Target, a CPXCG motif-containing cysteine-rich protein from Bacillales (possibly a single domain of it): MAFLPFSHTWPYEQQGKDFYIETCPYCQTEHVLTPLKEKDVAQAKESFKVRLVMPCCHKVMTIVEADDDYFWADEPLRK

Starting antibody Fv, heavy and light variable domains: VH: QVQLQQSGPELVKPGASVKMSCKASGYTFTYGMMGWVKQRTGQGLEWIGEILPGAGKTYYNEKFKDKATLTADKSSNTAYMQLSSLTSEDSAVYFCAREDLDLGPYFAYWGQGTTVTVSS VL: DIELTQSPASLSASVGETVTITCRASGNTNGWIAWYQQKQGKSPQLLVYKASNLVDGVPSRFSGSGSGTQYSLKINSLQPEDFGSYYCQHGLDSLWTTFGGGTKLEIK

Structure prediction before any mutation:
Amino acid sequence: MAFLPFSHTWPYEQQGKDFYIETCPYCQTEHVLTPLKEKDVAQAKESFKVRLVMPCCHKVMTIVEADDDYFWADEPLRK
Amino acid sequence: QVQLQQSGPELVKPGASVKMSCKASGYTFTYGMMGWVKQRTGQGLEWIGEILPGAGKTYYNEKFKDKATLTADKSSNTAYMQLSSLTSEDSAVYFCAREDLDLGPYFAYWGQGTTVTVSS
Amino acid sequence: DIELTQSPASLSASVGETVTITCRASGNTNGWIAWYQQKQGKSPQLLVYKASNLVDGVPSRFSGSGSGTQYSLKINSLQPEDFGSYYCQHGLDSLWTTFGGGTKLEIK
């Protein structure tokens, strides 16, 4: 299986049980508290598909992989 | 404009395999999932699975994981589905479909369908 | 896994009537329900996304509504071209996509 390009990544941070995206890739809103739970990110780290509804703009990020630093989406997220 | 053009109808014998195609145009083929949907005559829609063509990553409905194999060829912008060990239950129309990434997880674009008939 | 139950399975109505088709989910779908129209012999076409948003070009006589586990598609002033089957669909917060069983609408 080929790995996705780095253009499909977006950084995230965990603080306690909460998961943040510093800047929304779609609408550029800052300091986004996502609705993701620990189980969702664990599923993404096991390569299960996870869909994240951005609370700021309601765009859906389809996460196909995660590591400790990045979500990996099904489309480019970087301009 | 997005277009999904599917291969023609197939008449096949029980126990055989069939491979159908879905050629995409009007968008970047490696962005977003290509889904596959089954519809038996007079019946509803069943999601078979999907593929991310850029990575070759697949997701299957458990019901179809031993029946369908999804692949994609980036150089020809074509997704494929192979059905194995055909029975009369596999006689159906098969659609490829994809999301509009702005609308959400809904099939905004559909191919015209490929009819598979498994004959006795 | 979310299961979707549509009702009725079929109905007949006259041109000019108003009909409502329902879709009940086995769990909260948070409004992430789509509706499709499929005319006989054709591919499905997306009509409504996110419960109540009409796809561009869909006539305003169609409307979607609902929340939680209960959703509806309403067709005001039925036209002859509205004949066909209608499906609801949910794919968010799930590992796979689920369709309702469909509703066959016959115009008489």

The site combined target strand residues R51, V53, H58, K59, V60, T62, V64 and E65 with loop residues F3, L4, P5, H8, S47, K49, D74, E75 and P76, a mixture of hydrophobic and charged side chains. All structures and binding effects were computed, and none was measured. Numbering runs sequentially along each chain, without an antibody scheme. Binder residues are labelled heavy-chain or light-chain, and the residues they contact belong to the target. Each variant was built on and compared with the reference, the best design up to that point.

The first variant changed D to E at light-chain position 93 in CDR-L3, where the aspartate only grazed R51. Its rank was essentially unchanged, and the starting design remained the reference. The glutamate made no steady target contact, so a longer acid apparently had little to offer here.

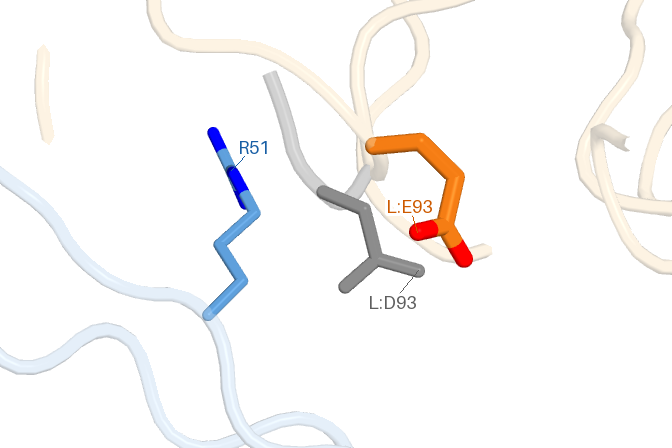
D to E at light-chain 93 beside target R51, with the old side chain gray, the new one orange and target residues blue. Each close-up shows one of several predicted models, with close polar atoms joined by dashes; the text goes by what most predictions agree on, which may be fewer bonds.

M to A at heavy-chain position 33 (CDR-H1) came with G to P at light-chain position 91 (CDR-L3). The methionine lightly touched K49, T62, V64 and D74, and the glycine lightly touched R51. The pair ranked far lower. Alanine grazed only D74, while proline stayed near R51. Heavy-chain K57 traded its packing on S47 for a salt bridge with E65, and light-chain L92 lost V53. A cavity left by methionine or a stiffened CDR-L3 could each be responsible.

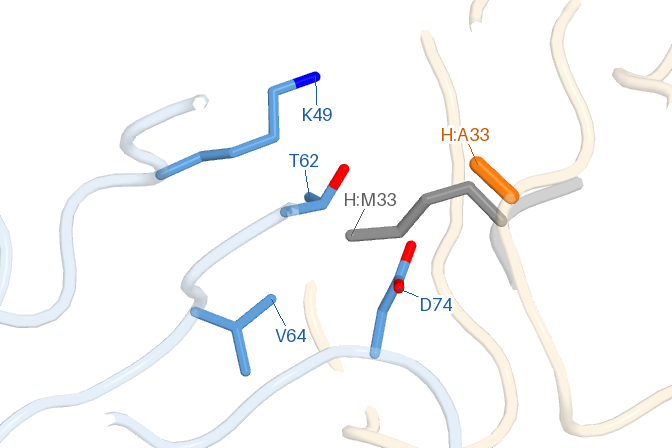
M to A at heavy-chain 33, with target K49, T62, V64 and D74.

Heavy-chain G32 in CDR-H1 made a backbone-to-backbone hydrogen bond with D74. With G to H at position 32, the design was predicted to bind much more weakly. The pose changed and histidine had no steady contact, suggesting that the close backbone approach could not accommodate a ring.

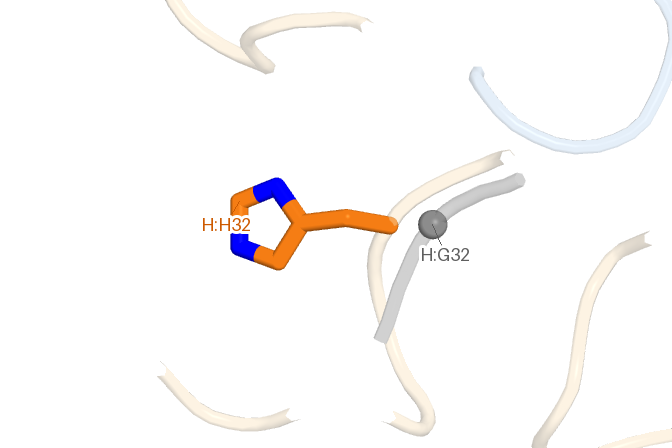
G to H at heavy-chain 32, with the old binder laid onto the new pose and no target residue close enough to draw.

L to P at heavy-chain position 52 replaced a CDR-H2 leucine that lay against V64 and D74. The predicted effect was strongly negative, and the complex could not be placed with confidence. Proline has less reach and restricts the backbone, so it may have both removed packing and distorted the loop.

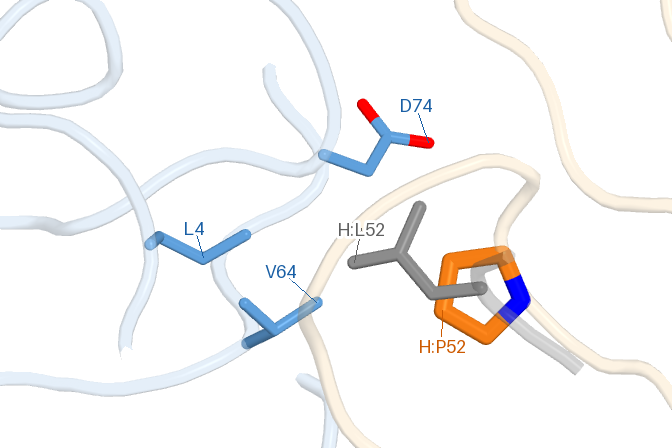
L to P at heavy-chain 52, laid onto the earlier pose, with target L4, V64 and D74.

In CDR-L1, light-chain W32 covered V53 and V60. Changing W to R at position 32 underperformed in silico. Arginine kept only V53, heavy-chain P105 picked up V60, and heavy-chain E99 came close to the like-charged D74. A flexible, charged side chain was probably a poorer cover for the valines than an aromatic face.

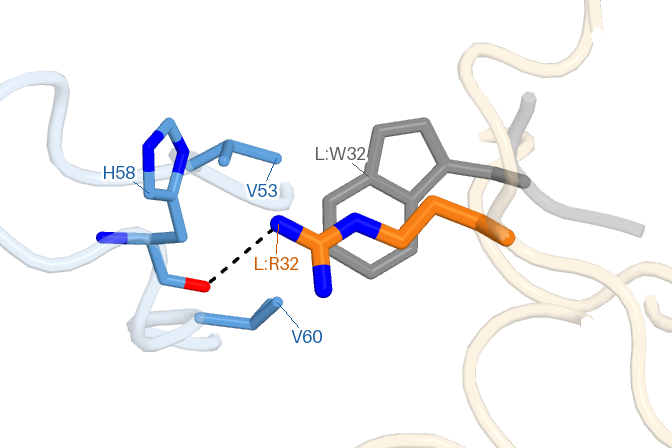
W to R at light-chain 32, with target V53, H58 and V60.

Y to S at heavy-chain position 31 (CDR-H1) was combined with L to F at light-chain position 95 (CDR-L3). The tyrosine rested on P76, and the leucine barely reached K49. This variant ranked lower. Serine only brushed D74, E75 and P76, while phenylalanine packed against F48. Losing the ring against proline may have outweighed the new contact, though the two effects were not separated.

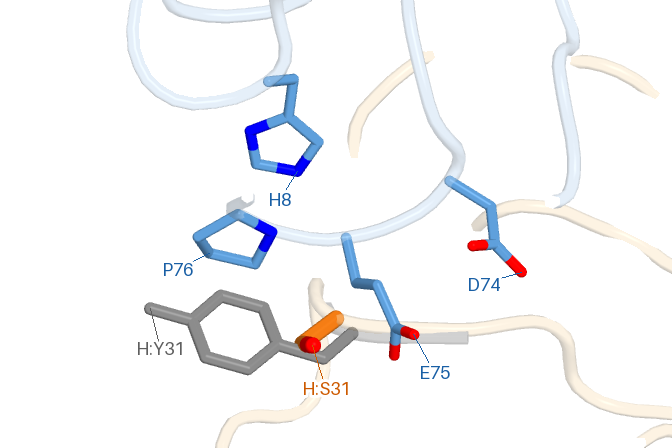
Y to S at heavy-chain 31, with target H8, D74, E75 and P76.

Another variant paired G to N at heavy-chain position 32, the backbone partner of D74, with L to I at heavy-chain position 101, which packed on E75 from CDR-H3. It was computed to be highly unfavorable. Both contacts survived, and asparagine added a hydrogen bond to E75. Elsewhere, heavy-chain K57 left S47 for a salt bridge with E65, and heavy-chain E99 approached D74. The local contacts did not explain the size of the drop, although it fitted a preference for glycine at 32.

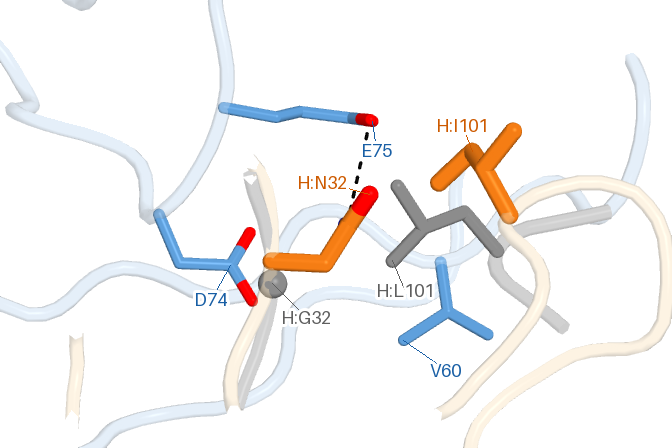
G to N at heavy-chain 32 and L to I at heavy-chain 101, with target V60, D74 and E75.

P to Y at heavy-chain position 105 altered a CDR-H3 proline that sat against R51. The variant was predicted to bind more weakly. Tyrosine found no steady partner, and light-chain L92 also lost its packing on R51. The compact proline may have helped shape the loop for this surface.

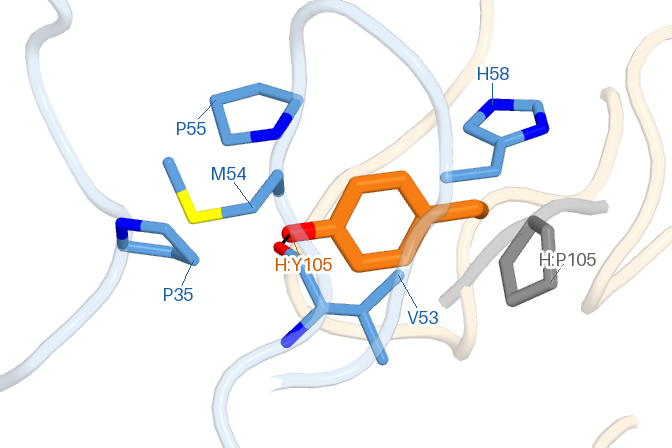
P to Y at heavy-chain 105, with the old binder laid onto the new pose, and target P35, V53, M54, P55 and H58.

Heavy-chain G54 in CDR-H2 had no steady contact with the target. G to Y at position 54 outperformed the starting design in silico, and this variant became the reference. The ring packed on L4 and P5, probably burying hydrophobic surface near the target's N-terminus that glycine could not reach.

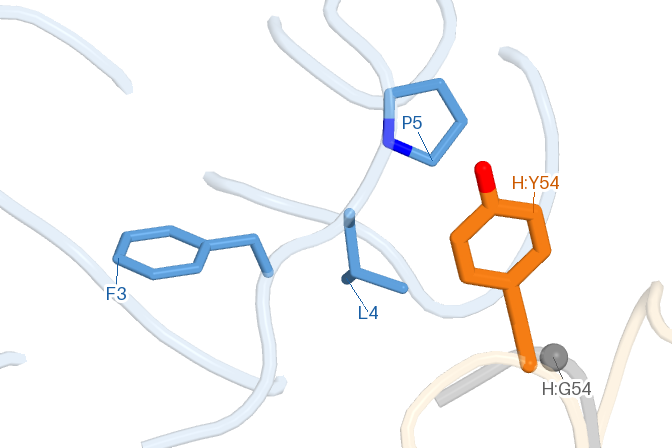
G to Y at heavy-chain 54, with target F3, L4 and P5.

L to F at light-chain position 92 changed a CDR-L3 leucine that packed on R51, V53 and V60. The predicted effect was negative. Phenylalanine kept R51 and V53 but not V60, and its backbone hydrogen-bonded to R51 while light-chain G91 lost its own such bond. The flat ring seemed to fit this patch less completely than branched leucine.

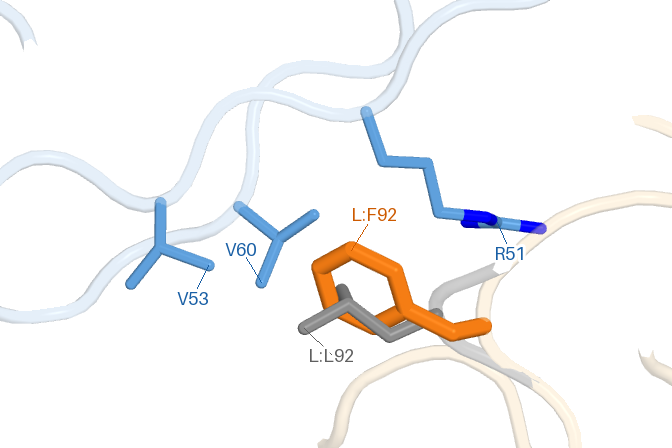
L to F at light-chain 92, with target R51, V53 and V60.

The same leucine was changed again, L to G at light-chain position 92, along with S to T at light-chain position 94, whose serine grazed K49. Together they ranked lower. Glycine barely reached R51, and threonine only brushed K49 and R51. Light-chain L95 gained packing on K49, and heavy-chain E99 neared D74. Uncovering the valines was the likeliest cost, though it was not tested alone.

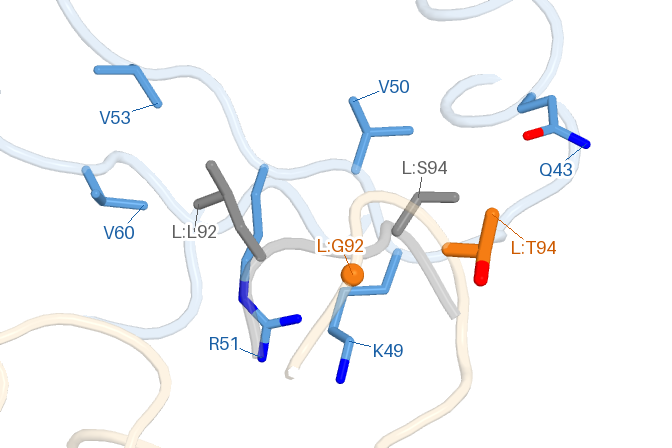
L to G at light-chain 92 and S to T at light-chain 94, with target Q43, K49, V50, R51, V53 and V60.

Y to N at heavy-chain position 54 accompanied E to Q at heavy-chain position 99 (CDR-H3). The tyrosine lay on L4 and P5, and the glutamate formed a salt bridge with R51. This combination underperformed badly in silico and gave no reliable pose. Since the starting design had a pose without a ring at 54, the lost charge was a plausible cause, but asparagine could also have contributed.

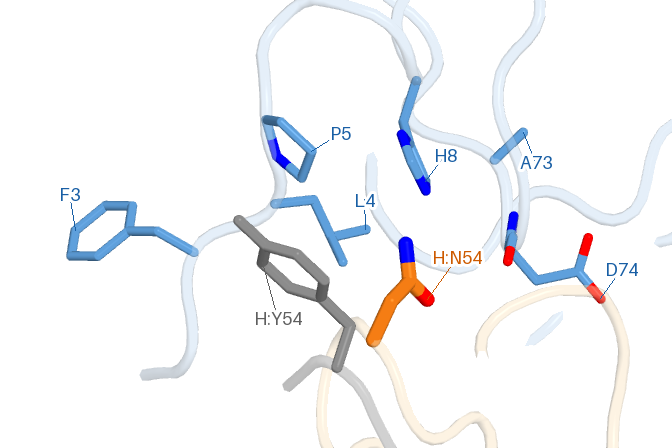
Y to N at heavy-chain 54, laid onto the earlier pose, with target F3, L4, P5, H8, A73 and D74.

In the reference, heavy-chain A55 of CDR-H2 only skimmed A2 and L4. With A to I at position 55, the design was predicted to bind more tightly and became the new reference, retaining heavy-chain Y54. Isoleucine packed on F3 and L4, and heavy-chain K57 gained a hydrogen bond to the V64 backbone. The larger aliphatic group likely extended the hydrophobic contact made by its neighbor.

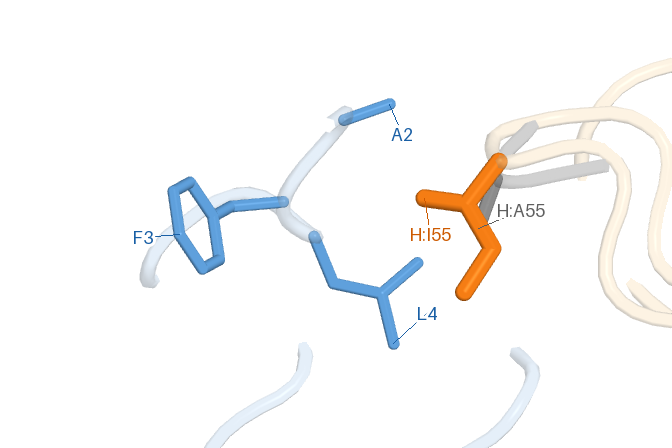
A to I at heavy-chain 55, with target A2, F3 and L4.

M to R at heavy-chain position 33 replaced the methionine loosely touching K49, T62, V64 and D74. It ranked far lower, with no dependable placement of the complex. A bulky cation close to K49 and R51 may have been hard to bury, and methionine may have mattered more than its light contacts implied.

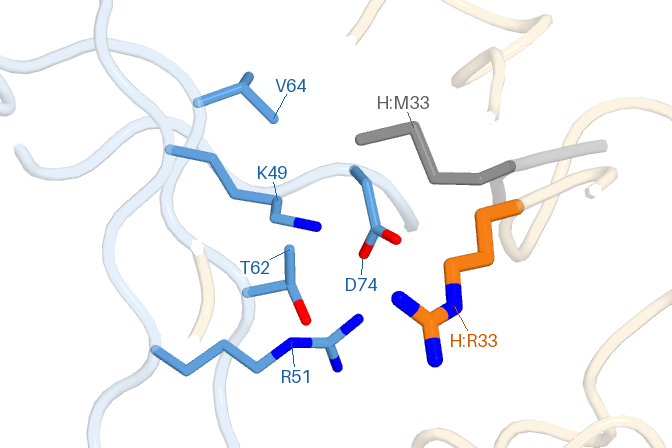
M to R at heavy-chain 33, laid onto the earlier pose, with target K49, R51, T62, V64 and D74.

W to F at light-chain position 32 was made together with L to P at light-chain position 95. The tryptophan covered V53 and V60, and the leucine grazed K49. The pair was computed to be favorable, and both substitutions entered the reference. Phenylalanine kept both valines, proline still grazed K49, and heavy-chain P105 lost its packing on R51. These contacts did not explain the gain, which could have come from a better-fitting ring, a stiffer CDR-L3 or both.

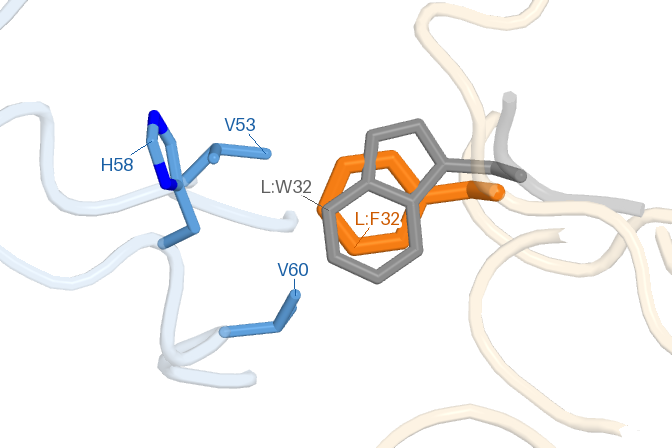
W to F at light-chain 32, with target V53, H58 and V60.

Y to F at heavy-chain position 31, now packed on H8 and P76, came with L to Y at light-chain position 92, which lay on R51, V53 and V60. The variant underperformed in silico. Phenylalanine preserved the contacts at 31. Tyrosine at 92 added hydrogen bonds with R51 but lost V60, as phenylalanine had there, making it the more likely cause.

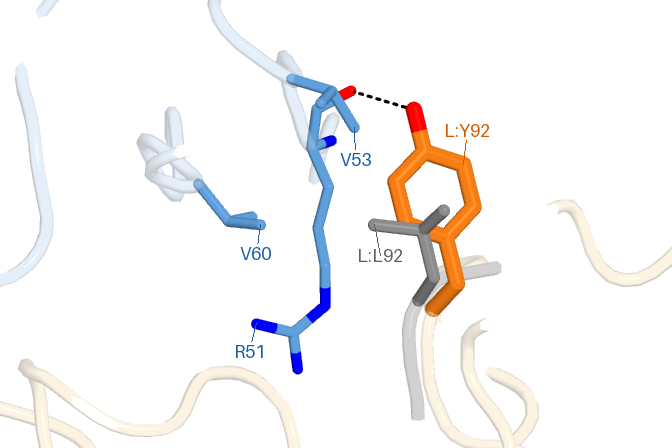
L to Y at light-chain 92, with target R51, V53 and V60.

P to L at heavy-chain position 105 was paired with F to L at light-chain position 32. The proline by then rested on V60, and the phenylalanine on V53 and V60. The predicted effect was negative. Leucine at 105 packed on R51 and V60, but leucine at 32 barely reached V53. Light-chain K50 gained a hydrogen bond to the H58 backbone, while light-chain L92 lost V53 and heavy-chain Y31 lost H8. Thinner coverage of the valines or a looser CDR-H3 might account for the result.

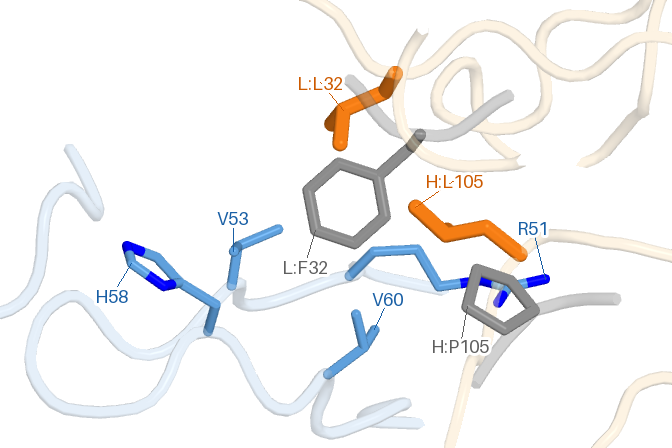
P to L at heavy-chain 105 and F to L at light-chain 32, with target R51, V53, H58 and V60.

Y to S at heavy-chain position 31 was also tried with K to Q at heavy-chain position 57 (CDR-H2). The tyrosine packed on H8 and P76, while the lysine lay against S47 and hydrogen-bonded to the backbones of S47 and V64. This variant was predicted to bind more weakly. Serine only brushed D74, E75 and P76, and glutamine held no steady contact, so either loss could have mattered.

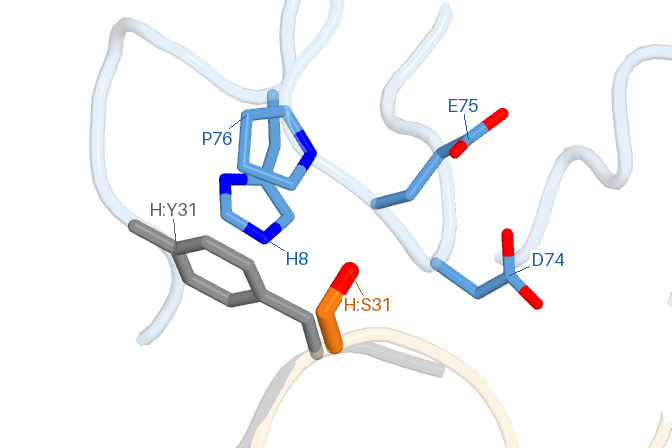
Y to S at heavy-chain 31, with target H8, D74, E75 and P76.

The best design carried G to Y at heavy-chain position 54, A to I at heavy-chain position 55, W to F at light-chain position 32 and L to P at light-chain position 95. It ranked far higher than the start and had a confidently predicted interface.

Final sequence: VH: QVQLQQSGPELVKPGASVKMSCKASGYTFTYGMMGWVKQRTGQGLEWIGEILPYIGKTYYNEKFKDKATLTADKSSNTAYMQLSSLTSEDSAVYFCAREDLDLGPYFAYWGQGTTVTVSS VL: DIELTQSPASLSASVGETVTITCRASGNTNGFIAWYQQKQGKSPQLLVYKASNLVDGVPSRFSGSGSGTQYSLKINSLQPEDFGSYYCQHGLDSPWTTFGGGTKLEIK

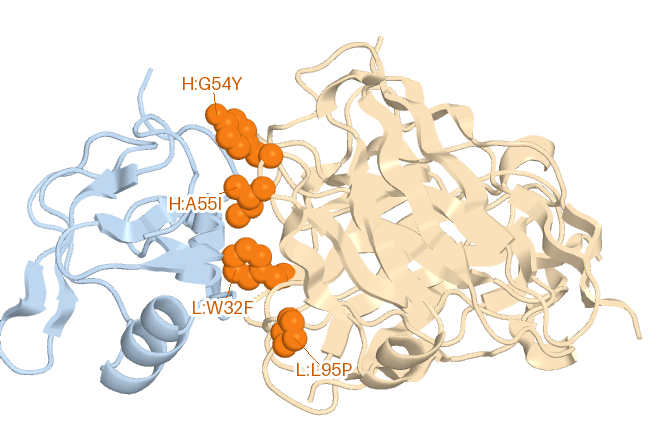
The final complex, with the target pale blue, the binder pale orange and the side chains that differ from the start as orange spheres.

Overall, the predictions favored hydrophobic coverage of two target patches. F3, L4 and P5 were best met by an aromatic ring at heavy-chain 54 and a branched aliphatic group at heavy-chain 55. V53 and V60 were best met by leucine at light-chain 92 and an aromatic ring at light-chain 32, with heavy-chain P105 alongside. The phenylalanine at light-chain 32 was favored together with proline at light-chain 95, and neither was tested alone.

The favored designs also kept heavy-chain G32 against the D74 backbone, L52 on V64 and D74, and M33 between the contacts. They retained the heavy-chain acids E50 and E99 opposite K49 and R51, Y31 on H8 and P76, and K57 reaching the target backbone, although none of these four was changed in isolation. The predictions argued against adding a side chain at heavy-chain 32, proline at heavy-chain 52, tyrosine at heavy-chain 105, arginine at heavy-chain 33 or light-chain 32, and aromatic rings at light-chain 92, where new hydrogen bonds did not appear to make up for lost packing.